# Reading a Minibinder Interface Through Its Side Chains

The target is an N-acetyltransferase domain-containing protein from *Jeotgalibacillus*, possibly only one domain of it.

Target sequence: MIRRAERGDGLEISRVRIESWRTTYQGQIDQAFLDQMSPDQWAENWEKDFDQDEIFTYVAEIDNEIVGFAIAGESSEEDFPNHPYELMAIYLLKQHQNKGIGQKLVSKIIETFALKGDAGIHVWAFDDNPYCSFYKKLGGTPITQQVLKIQGKGYNETAYGWESIRDIRL

Starting minibinder, the first parent: MTREELKRKVIKKVRNFMLRKGPFGEKFAGEYLEQVQLKTLKKELLDLAKEITKYYKNRYGVVVAEDFLERFAKSN

Computed backbone of the complex, before any changes:
């Protein structure tokens, strides 16, 4: 079941993100950081925004357990005048991947953006992120690149874009 | 753009970075800001400094604000 995130979901969403990061970014992000991640004040603070229209979060539930989530909204980056919508995060627990749940989360995001009006959308991904192939399969094409430098290490990122939310292939 | 509008833009950029990166974004938001907010803020601050410089030059015949932008640019 795909539903809007609610207050009280923040810790489960944070666990899904953390577990997904460990399985996704092994070898790319410092292993000590990945091992030391835990739910934190972020989860509780960010629940306050689940009722906002600017940023919206959907969760995927199986047997009353959150197994995936997606966060979307309007971009804060002025470099995307043709892609003002942004998919900020989409993560599934590894055992629930490749079962159409990611597409259902994206479908719900498209429905929500359609109520705001048609426009372009983009998503940032680290270049070694296996989700790059998921975005390409959905019809996303690279539109720009950047290097995010954290503690002296460069992380190459690509933004994938669709000129219209209607161009996303589900 | 007003100072309050600029502040809201920076707050929104940090928020969106943290939503994208979760605990990683929270830990490293400062390094993110040093790298990327200044490209956007430099342009907006350059425009603000040009407006301030034009106002003071036209009214008082003095040049101000360019040192502000140079100091801001060097902090990144």
């Amino acid at each position: 079941m795909i539903r809007r995130a609610e207050r009280g979901d923040g810790l489960e969403i944070s666990r899904v993100r953390i577990e997904s990061w460990r399985t996704t970014y092994q070898g790319q992000i410092d292993q000590a950081f990945l091992d030391q991640m835990s739910p934190d004040q972020w989860a509780e603070n960010w629940e306050k925004d689940f009722d906002q229209d600017e940023i919206f979060t959907y969760v995927a539930e199986i047997d009353n357990e959150i197994v995936g989530f997606a966060i979307a909204g309007e971009s804060s980056e002025e470099d995307f005048p043709n892609h003002p919508y942004e998919l900020m995060a989409i993560y599934l627990l590894k055992q629930h991947q490749n079962k159409g749940i990611g597409q259902k989360l994206v479908s719900k995001i498209i429905e929500t953006f359609a109520l705001k009006g048609d426009a372009g959308i983009h998503v940032w991904a680290f270049d070694d992120n296996p989700y790059c192939s998921f975005y390409k399969k959905l019809g996303g094409t690279p539109i720009t690149q950047q290097v995010l430098k954290i503690q002296g290490k460069g992380y190459n990122e690509t933004a994938y874009g669709w000129e219209s939310i209607r161009d996303i292939r589900l | 753009m007003t100072r309050e509008e600029l502040k809201r833009k920076v707050i929104k950029k940090v928020r969106n970075f943290m939503l994208r990166k979760g605990p990683f974004g929270e830990k490293f938001a400062g390094e993110y800001l040093e790298q990327v907010q200044l490209k956007t803020l430099k342009k907006e601050l350059l425009d603000l400094a040009k407006e301030i410089t034009k106002y003071y030059k036209n009214r008082y015949g003095v040049v101000v604000a360019e040192d502000f932008l140079e100091r801001f640019a060097k902090s990144n």

Every structure and every outcome here is computed, scored on predicted models of the interface, and none is measured.

## p.Lys21Leu with p.Phe28Asn

**Problem.** Lys21 sits near the end of the binder's first helix and Phe28 on its second. Does swapping both favour or disfavour binding to the target?

**Solution.** The pair is predicted to favour binding, by a plain margin, and both swaps carry forward into a new parent. Lys21 packs on target Trp21 and Phe126 and forms a salt bridge with target Glu157; Leu21 keeps only Trp21. Phe28 packs on target Phe33, Ile150 and Gln151; Asn28 keeps only Ile150. These losses do not explain the gain. Binder Arg20 does pick up a salt bridge with Glu157, which may compensate for the lost lysine charge. Neither swap can be credited alone.

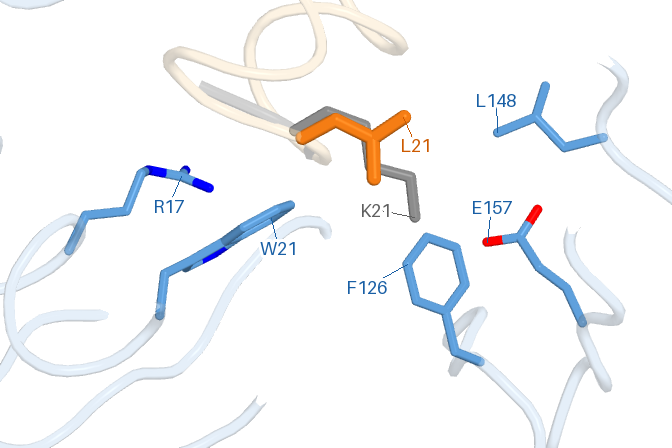
p.Lys21Leu, with the old side chain gray, the new one orange and target residues Arg17, Trp21, Phe126, Leu148 and Glu157 blue. Here and below, any dashes link polar atoms that lie close in one sampled model; only those that persist from model to model count as bonds in the text.

## p.Lys9Gly with p.Glu26Gln

**Problem.** Lys9 lies early on helix 1, Glu26 on helix 2. What consequence does this pair have for the binding of the binder to the target?

**Solution.** Almost none: predicted binding is about the same, and the parent stays. Lys9 packs on target Glu78 and pairs with its charge, while Gly9 makes no lasting contact. Glu26 packs on target Trp42 and Asn45 and hydrogen-bonds to Asn45. Gln26 still packs on Trp42, and hydrogen-bonds to Trp46 and to the backbone of Gln41. An uncharged amide can still hydrogen-bond, which may be why position 26 tolerates the swap here.

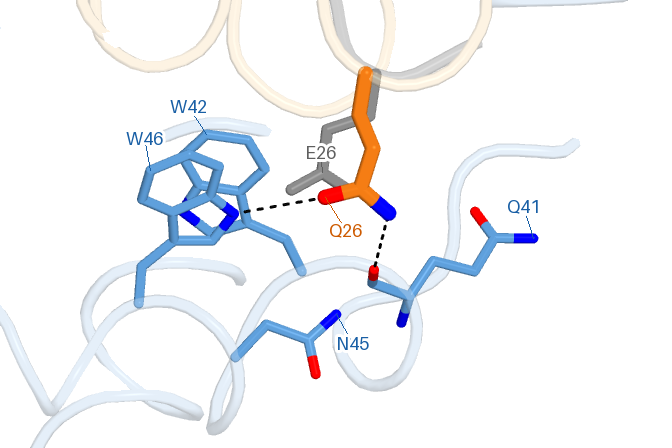
p.Glu26Gln beside target residues Gln41, Trp42, Asn45 and Trp46.

## p.Gly22Glu with p.Pro23Trp

**Problem.** Gly22 is in the loop between the first two helices, and Pro23 opens the second. Verdict on the pair?

**Solution.** Detrimental, and by a large margin in the prediction; the parent stays. In the parent, Gly22 only grazes target Arg17 and Trp42, while Pro23 packs on Ile18, Met37 and Trp42. The variant is not placed reliably on the target, so its new contacts cannot be read. Both new side chains are much larger than the old ones, and perhaps this turn has little room for them.

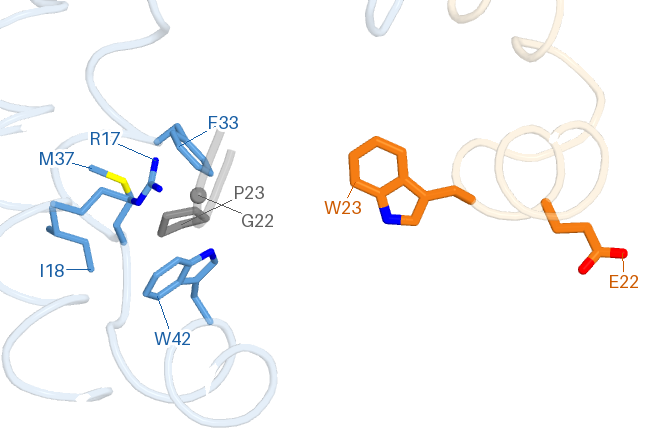
p.Pro23Trp and p.Gly22Glu laid onto the earlier design's pose, with target residues Arg17, Ile18, Phe33, Met37 and Trp42.

## p.Phe24Asp with p.Glu26Gln

**Problem.** Phe24 and Glu26 both sit near the start of helix 2. Predict the consequence of swapping them for target engagement.

**Solution.** Plainly weaker engagement is predicted, and the parent stays. Phe24 packs on target Trp21, Ile29, Phe33, Ile150 and Tyr155; Asp24 packs only on Phe33 and Met37. Gln26 loses its lasting contacts. New polar contacts from binder Arg59 and Tyr60 to target Asp49, and from Tyr60's backbone to Asn45, do not rescue the design. A small charged side chain probably suits this largely aromatic and greasy site poorly. Gln26 is tolerated in an earlier pair, so Asp24 is the likelier culprit, though not proven.

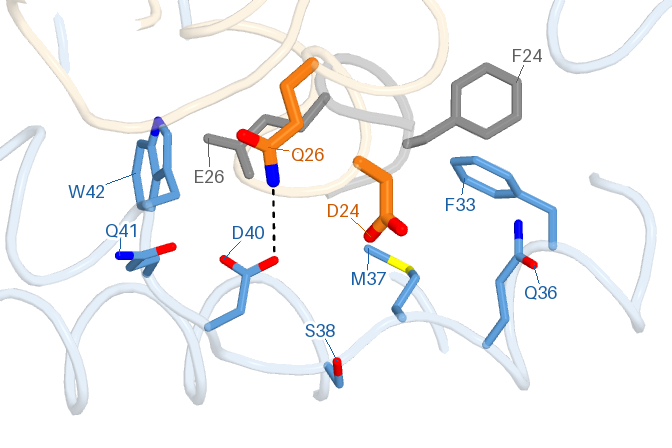
p.Phe24Asp and p.Glu26Gln with target residues Phe33, Gln36, Met37, Ser38, Asp40, Gln41 and Trp42.

## p.Asn16Tyr with p.Arg20Trp

**Problem.** Both residues are on helix 1, one turn apart. What is the expected affinity change for this variant?

**Solution.** A large decrease is expected, so the parent stays. Asn16 hydrogen-bonds to target Ser76 and to the backbone of Glu74, and packs on Ser76 and Met88. Arg20 packs on target Met88 and Trp124 and forms a salt bridge with Glu157, while its backbone hydrogen-bonds to Arg17. The variant's placement is too uncertain to show what replaces these contacts. Tryptophan carries no charge to offer Glu157, which may be part of the cost.

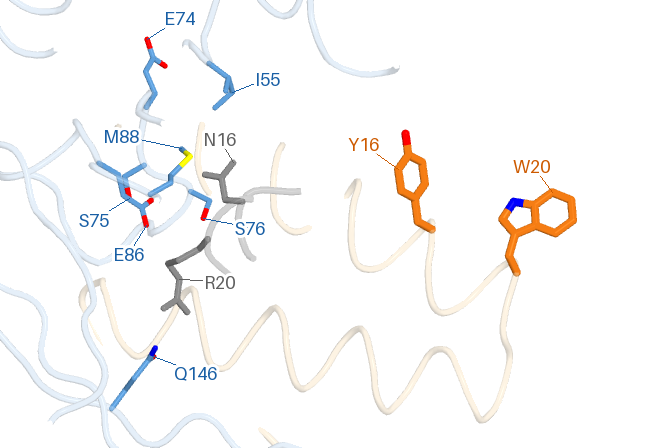
p.Arg20Trp and p.Asn16Tyr laid onto the earlier design's pose, with target residues Ile55, Glu74, Ser75, Ser76, Glu86, Met88 and Gln146.

## p.Arg15Glu with p.Glu31Lys

**Problem.** Here two charges are reversed, one on helix 1 and one on helix 2. Does the pair favour or disfavour binding to the target?

**Solution.** It is predicted to disfavour binding strongly; the parent stays. Arg15 forms a salt bridge with target Glu54, hydrogen-bonds to Gln52 and packs on Glu54 and Ile55. Glu31 packs on target Ile150 and hydrogen-bonds to the backbone of Gln151. No dependable pose shows the new contacts. Glu15 would bring a negative charge towards Glu54, so repulsion is a plausible contributor.

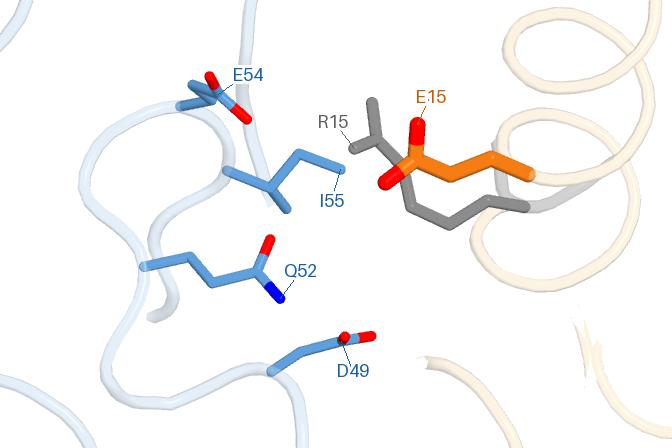
p.Arg15Glu with target residues Asp49, Gln52, Glu54 and Ile55.

## p.Lys13Tyr with p.Gly22Val

**Problem.** Lys13 is on helix 1, and Gly22 is the loop glycine again. What consequence does this pair have for binding?

**Solution.** Binding is predicted to become much weaker, and the parent stays. Yet the swapped positions gain contacts. Lys13 packs on target Ser76 and hydrogen-bonds to its backbone; Tyr13 keeps both and adds packing on Glu77 and a hydrogen bond to the backbone of Glu78. Val22 packs on target Arg17 and Trp42, which glycine only grazes. Elsewhere, binder Phe17 loses target Leu148 and Arg15 loses its hydrogen bond to Gln52. The contacts do not account for so large a drop.

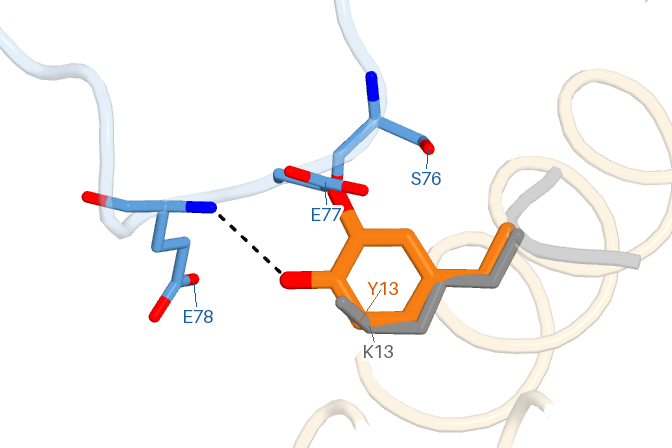
p.Lys13Tyr with target residues Ser76, Glu77 and Glu78.

## p.Phe17Lys with p.Leu19Asn

**Problem.** Two greasy residues on helix 1 become polar. Verdict on the pair?

**Solution.** Detrimental, with a large predicted loss; the parent stays. Phe17 packs on target Leu148. Leu19 packs on target Ile55, Ile71 and Met88, and its backbone hydrogen-bonds to Arg17. The variant has no trustworthy pose to compare. Polar side chains are likely a poor match for these nonpolar neighbours, but the pair does not say which swap costs more.

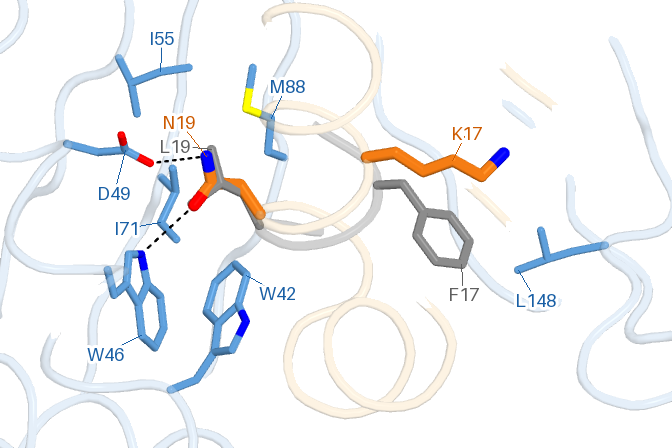
p.Leu19Asn and p.Phe17Lys with target residues Trp42, Trp46, Asp49, Ile55, Ile71, Met88 and Leu148.

## p.Pro23Ala with p.Asn28Leu

**Problem.** Both positions are on helix 2, and Asn28 is itself an earlier swap. Predict the consequence for target engagement.

**Solution.** Engagement is probably weaker, by a plain margin, and the parent stays. Pro23 packs on target Ile18, Met37 and Trp42; Ala23 has only a glancing touch on Trp42. Leu28 keeps Ile150 and adds Phe33. Binder Lys12 and Lys13 gain salt bridges with target Glu74 and Glu77, but Phe24 loses Tyr155 and Glu26 loses its packing on Trp42. Alanine's smaller side chain may simply cover too little of the target.

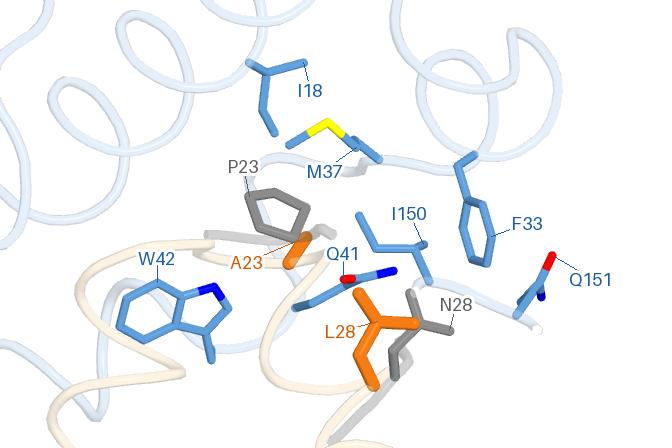
p.Pro23Ala and p.Asn28Leu with target residues Ile18, Phe33, Met37, Gln41, Trp42, Ile150 and Gln151.

## p.Met18Phe with p.Tyr32Gln

**Problem.** Met18 is on helix 1, Tyr32 on helix 2. What is the expected affinity change?

**Solution.** A large decrease is expected; the parent stays. Met18's backbone hydrogen-bonds to target Trp42; Phe18 packs on that tryptophan instead. Tyr32 packs on target Leu148, and Gln32 finds no lasting contact. Losing an aromatic side chain beside a leucine may hurt, but the two effects are not separated.

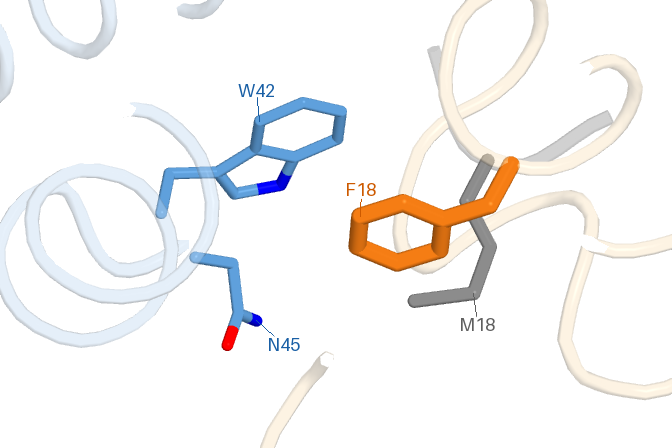
p.Met18Phe with target residues Trp42 and Asn45.

## p.Asn16Gln with p.Gly22Ala

**Problem.** These are two conservative-looking swaps, on helix 1 and in the loop. Do they favour or disfavour binding?

**Solution.** They are predicted to disfavour it strongly, and the parent stays. Asn16 holds target Ser76 and the backbone of Glu74 by hydrogen bonds and packs on Ser76 and Met88; Gly22 grazes Arg17 and Trp42. The new pose is unreliable. Glutamine has the same amide on a longer side chain, so size may matter at position 16, although Ala22 could share the blame.

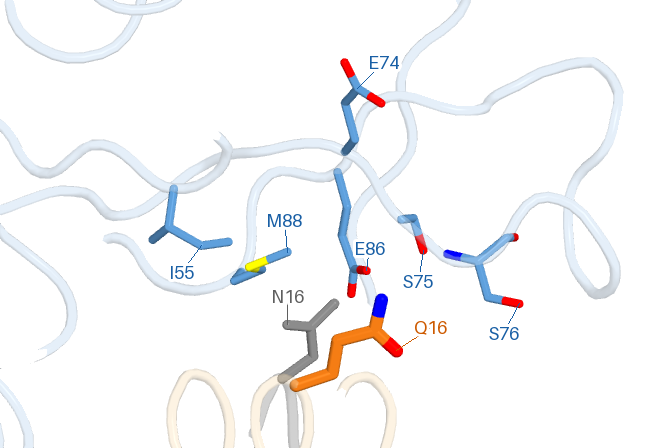
p.Asn16Gln with target residues Ile55, Glu74, Ser75, Ser76, Glu86 and Met88.

## p.Lys12Gly with p.Lys27Glu

**Problem.** One lysine on helix 1 is stripped back and one on helix 2 is reversed in charge. What consequence follows for binding?

**Solution.** Little or none: predicted binding is about the same, and the parent stays. Lys12 packs on target Ser76 and hydrogen-bonds to the backbone of Ser75; Gly12 does neither. Glu27 still packs on target Phe33, as Lys27 does, and binder Asn28 gains a hydrogen bond to Gln151. Lys12's contacts seem dispensable, at least in this pair.

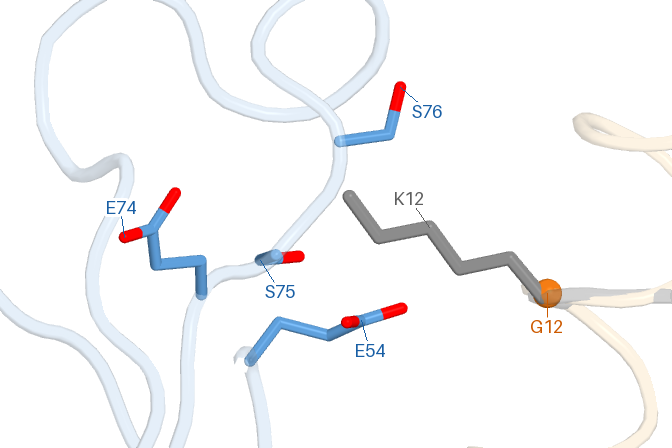
p.Lys12Gly with target residues Glu54, Glu74, Ser75 and Ser76.

## p.Lys12Arg with p.Leu21Asn

**Problem.** Lys12 keeps its charge, while Leu21, an earlier swap, turns polar. Verdict?

**Solution.** Detrimental, by a plain predicted margin; the parent stays. Arg12 trades Lys12's contacts with Ser75 and Ser76 for a salt bridge with target Glu54. Asn21 still packs on target Trp21, and binder Arg20 shifts its salt bridge from Glu157 to Glu86. Asparagine is more polar than leucine and may suit Trp21 less well, but the pair leaves this open.

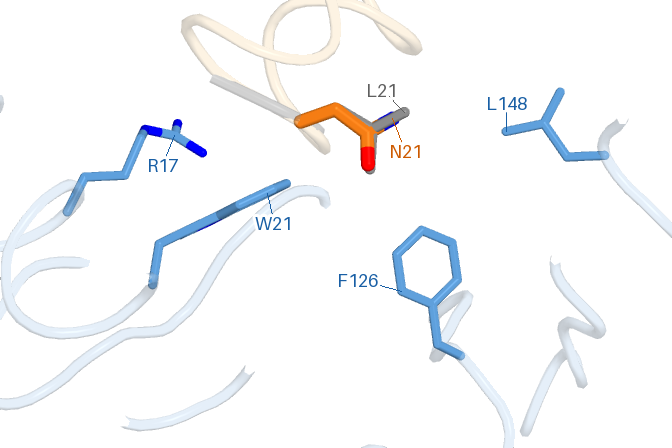
p.Leu21Asn with target residues Arg17, Trp21, Phe126 and Leu148.

## p.Lys12His with p.Gly22Ser

**Problem.** Position 12 changes again, now with a small polar residue in the loop. Predict the consequence for engagement.

**Solution.** Probably weaker engagement, by a plain margin; the parent stays. His12 keeps its packing on target Ser76 but loses the hydrogen bond to Ser75's backbone. Ser22 packs on target Trp42. Nearby, Lys13 loses Ser76 and Asn16 loses Met88, though Asn16 gains a hydrogen bond to Glu86. Since Gly12 is tolerated in its own pair, the lost hydrogen bond is unlikely to be the whole story.

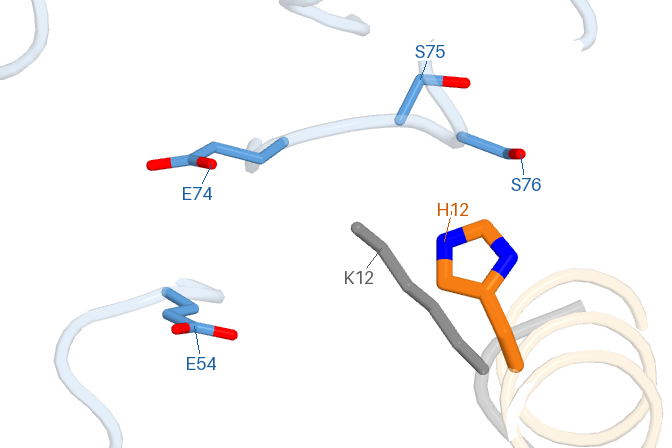
p.Lys12His with target residues Glu54, Glu74, Ser75 and Ser76.

## p.Gly22Gln with p.Gln35Glu

**Problem.** The loop glycine gains a long side chain, and Gln35 on helix 2 gains a charge. What is the expected affinity change?

**Solution.** A large decrease is expected, and the parent stays. Gly22 grazes target Arg17 and Trp42, while Gln35 hydrogen-bonds to the backbone of Lys149. The variant's uncertain placement hides any new contacts. Any side chain is bulkier than glycine's hydrogen, and this may be what the loop resists, though Glu35 is not cleared.

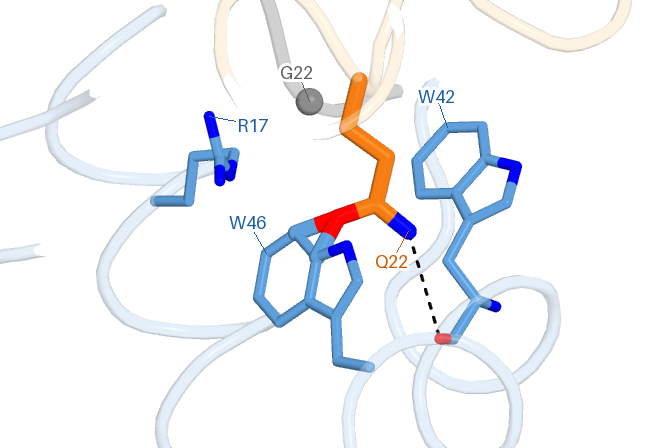
p.Gly22Gln with target residues Arg17, Trp42 and Trp46.

## p.Phe24Met with p.Tyr56Leu

**Problem.** Phe24 returns for a new swap, paired with Tyr56 on helix 3. Does the pair favour or disfavour binding?

**Solution.** It is predicted to favour binding, by a plain margin, and both swaps carry forward into a new parent. Met24 keeps all of Phe24's packing, on target Trp21, Ile29, Phe33, Ile150 and Tyr155, and adds Phe126. Position 56 has no lasting target contact before or after. Binder Arg15, Met18 and Leu19 now pack on target Trp46, while Phe17 loses Leu148. Methionine is nonpolar, which probably suits this site, but Leu56 may also contribute.

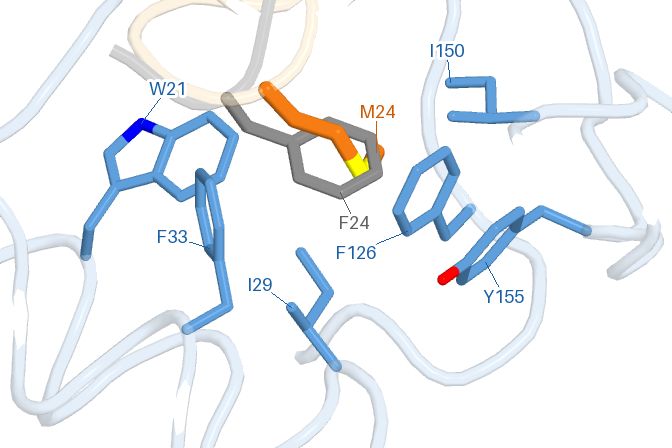
p.Phe24Met with target residues Trp21, Ile29, Phe33, Phe126, Ile150 and Tyr155.

## p.Lys13Tyr with p.Met24Glu

**Problem.** Tyr13 is tried again, now with a charge at position 24. What consequence does the pair have for binding?

**Solution.** Binding is predicted to become plainly weaker; the parent stays. Lys13 packs on target Ser76 and forms a salt bridge with Glu77; Tyr13 packs on both without the charge pairing. Glu24 gains a salt bridge with target Lys153 and a hydrogen bond to Tyr155, but of Met24's six packing partners it keeps only Tyr155. Those polar gains probably do not repay the lost nonpolar packing.

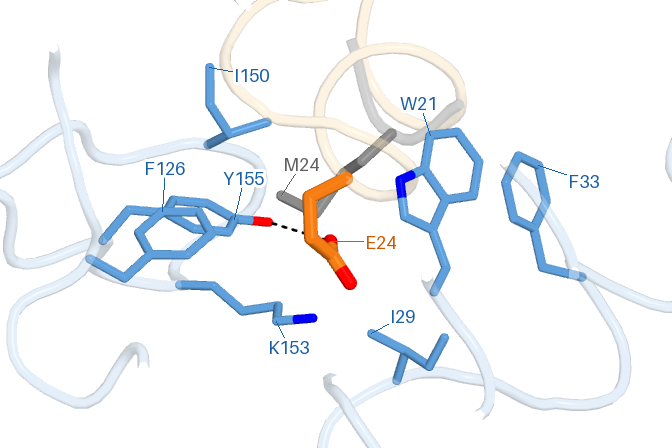
p.Met24Glu with target residues Trp21, Ile29, Phe33, Phe126, Ile150, Lys153 and Tyr155.

## The best design overall

The last parent, carrying p.Lys21Leu, p.Phe28Asn, p.Phe24Met and p.Tyr56Leu, is the best of all, predicted to be far better than the starting design.

Final sequence: MTREELKRKVIKKVRNFMLRLGPMGEKNAGEYLEQVQLKTLKKELLDLAKEITKYLKNRYGVVVAEDFLERFAKSN

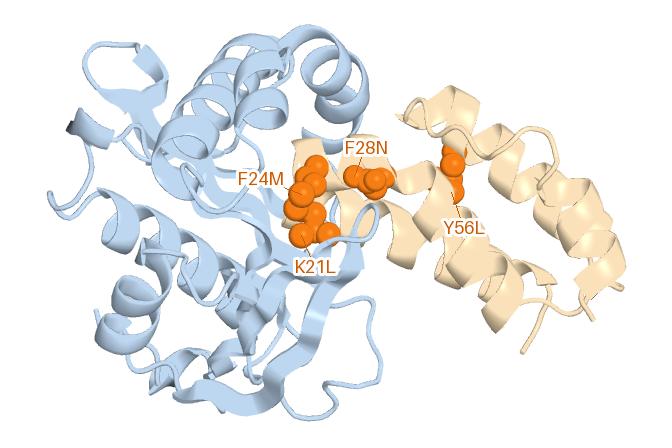
The whole final complex, with the target pale blue, the binder pale orange and the side chains that differ from the start shown as orange spheres.

## What this target wants from a binder

The predictions favor a nonpolar side chain at position 24, set among target Trp21, Ile29, Phe33, Phe126, Ile150 and Tyr155. Phenylalanine serves and methionine appears in the best design; aspartate and glutamate both appear in weaker ones. Leucine at 19, against Ile55, Ile71 and Met88, and phenylalanine at 17 look worth keeping. Leucine at 21 also belongs to the best design, while asparagine there falls in a losing pair.

Around this greasy core, positive charge faces acidic target residues: Arg15 meets Glu54, Arg20 meets Glu157 and Lys13 meets Glu77. Keeping these is the safer course, since each swap tried there sits in a losing pair. Asn16 also looks worth keeping, as both larger replacements coincide with large losses.

Gly22 and Pro23 are best left alone. Every swap tried at either position loses, from small to large, though always with a partner. Positions 9 and 12 look more forgiving: glycine at each is tolerated in one pair, although arginine and histidine at 12 appear in weaker designs. Above all, avoid placing acids in the pocket around position 24, and do not judge a design by its number of contacts alone: some swaps here gain contacts and are still predicted to bind less well.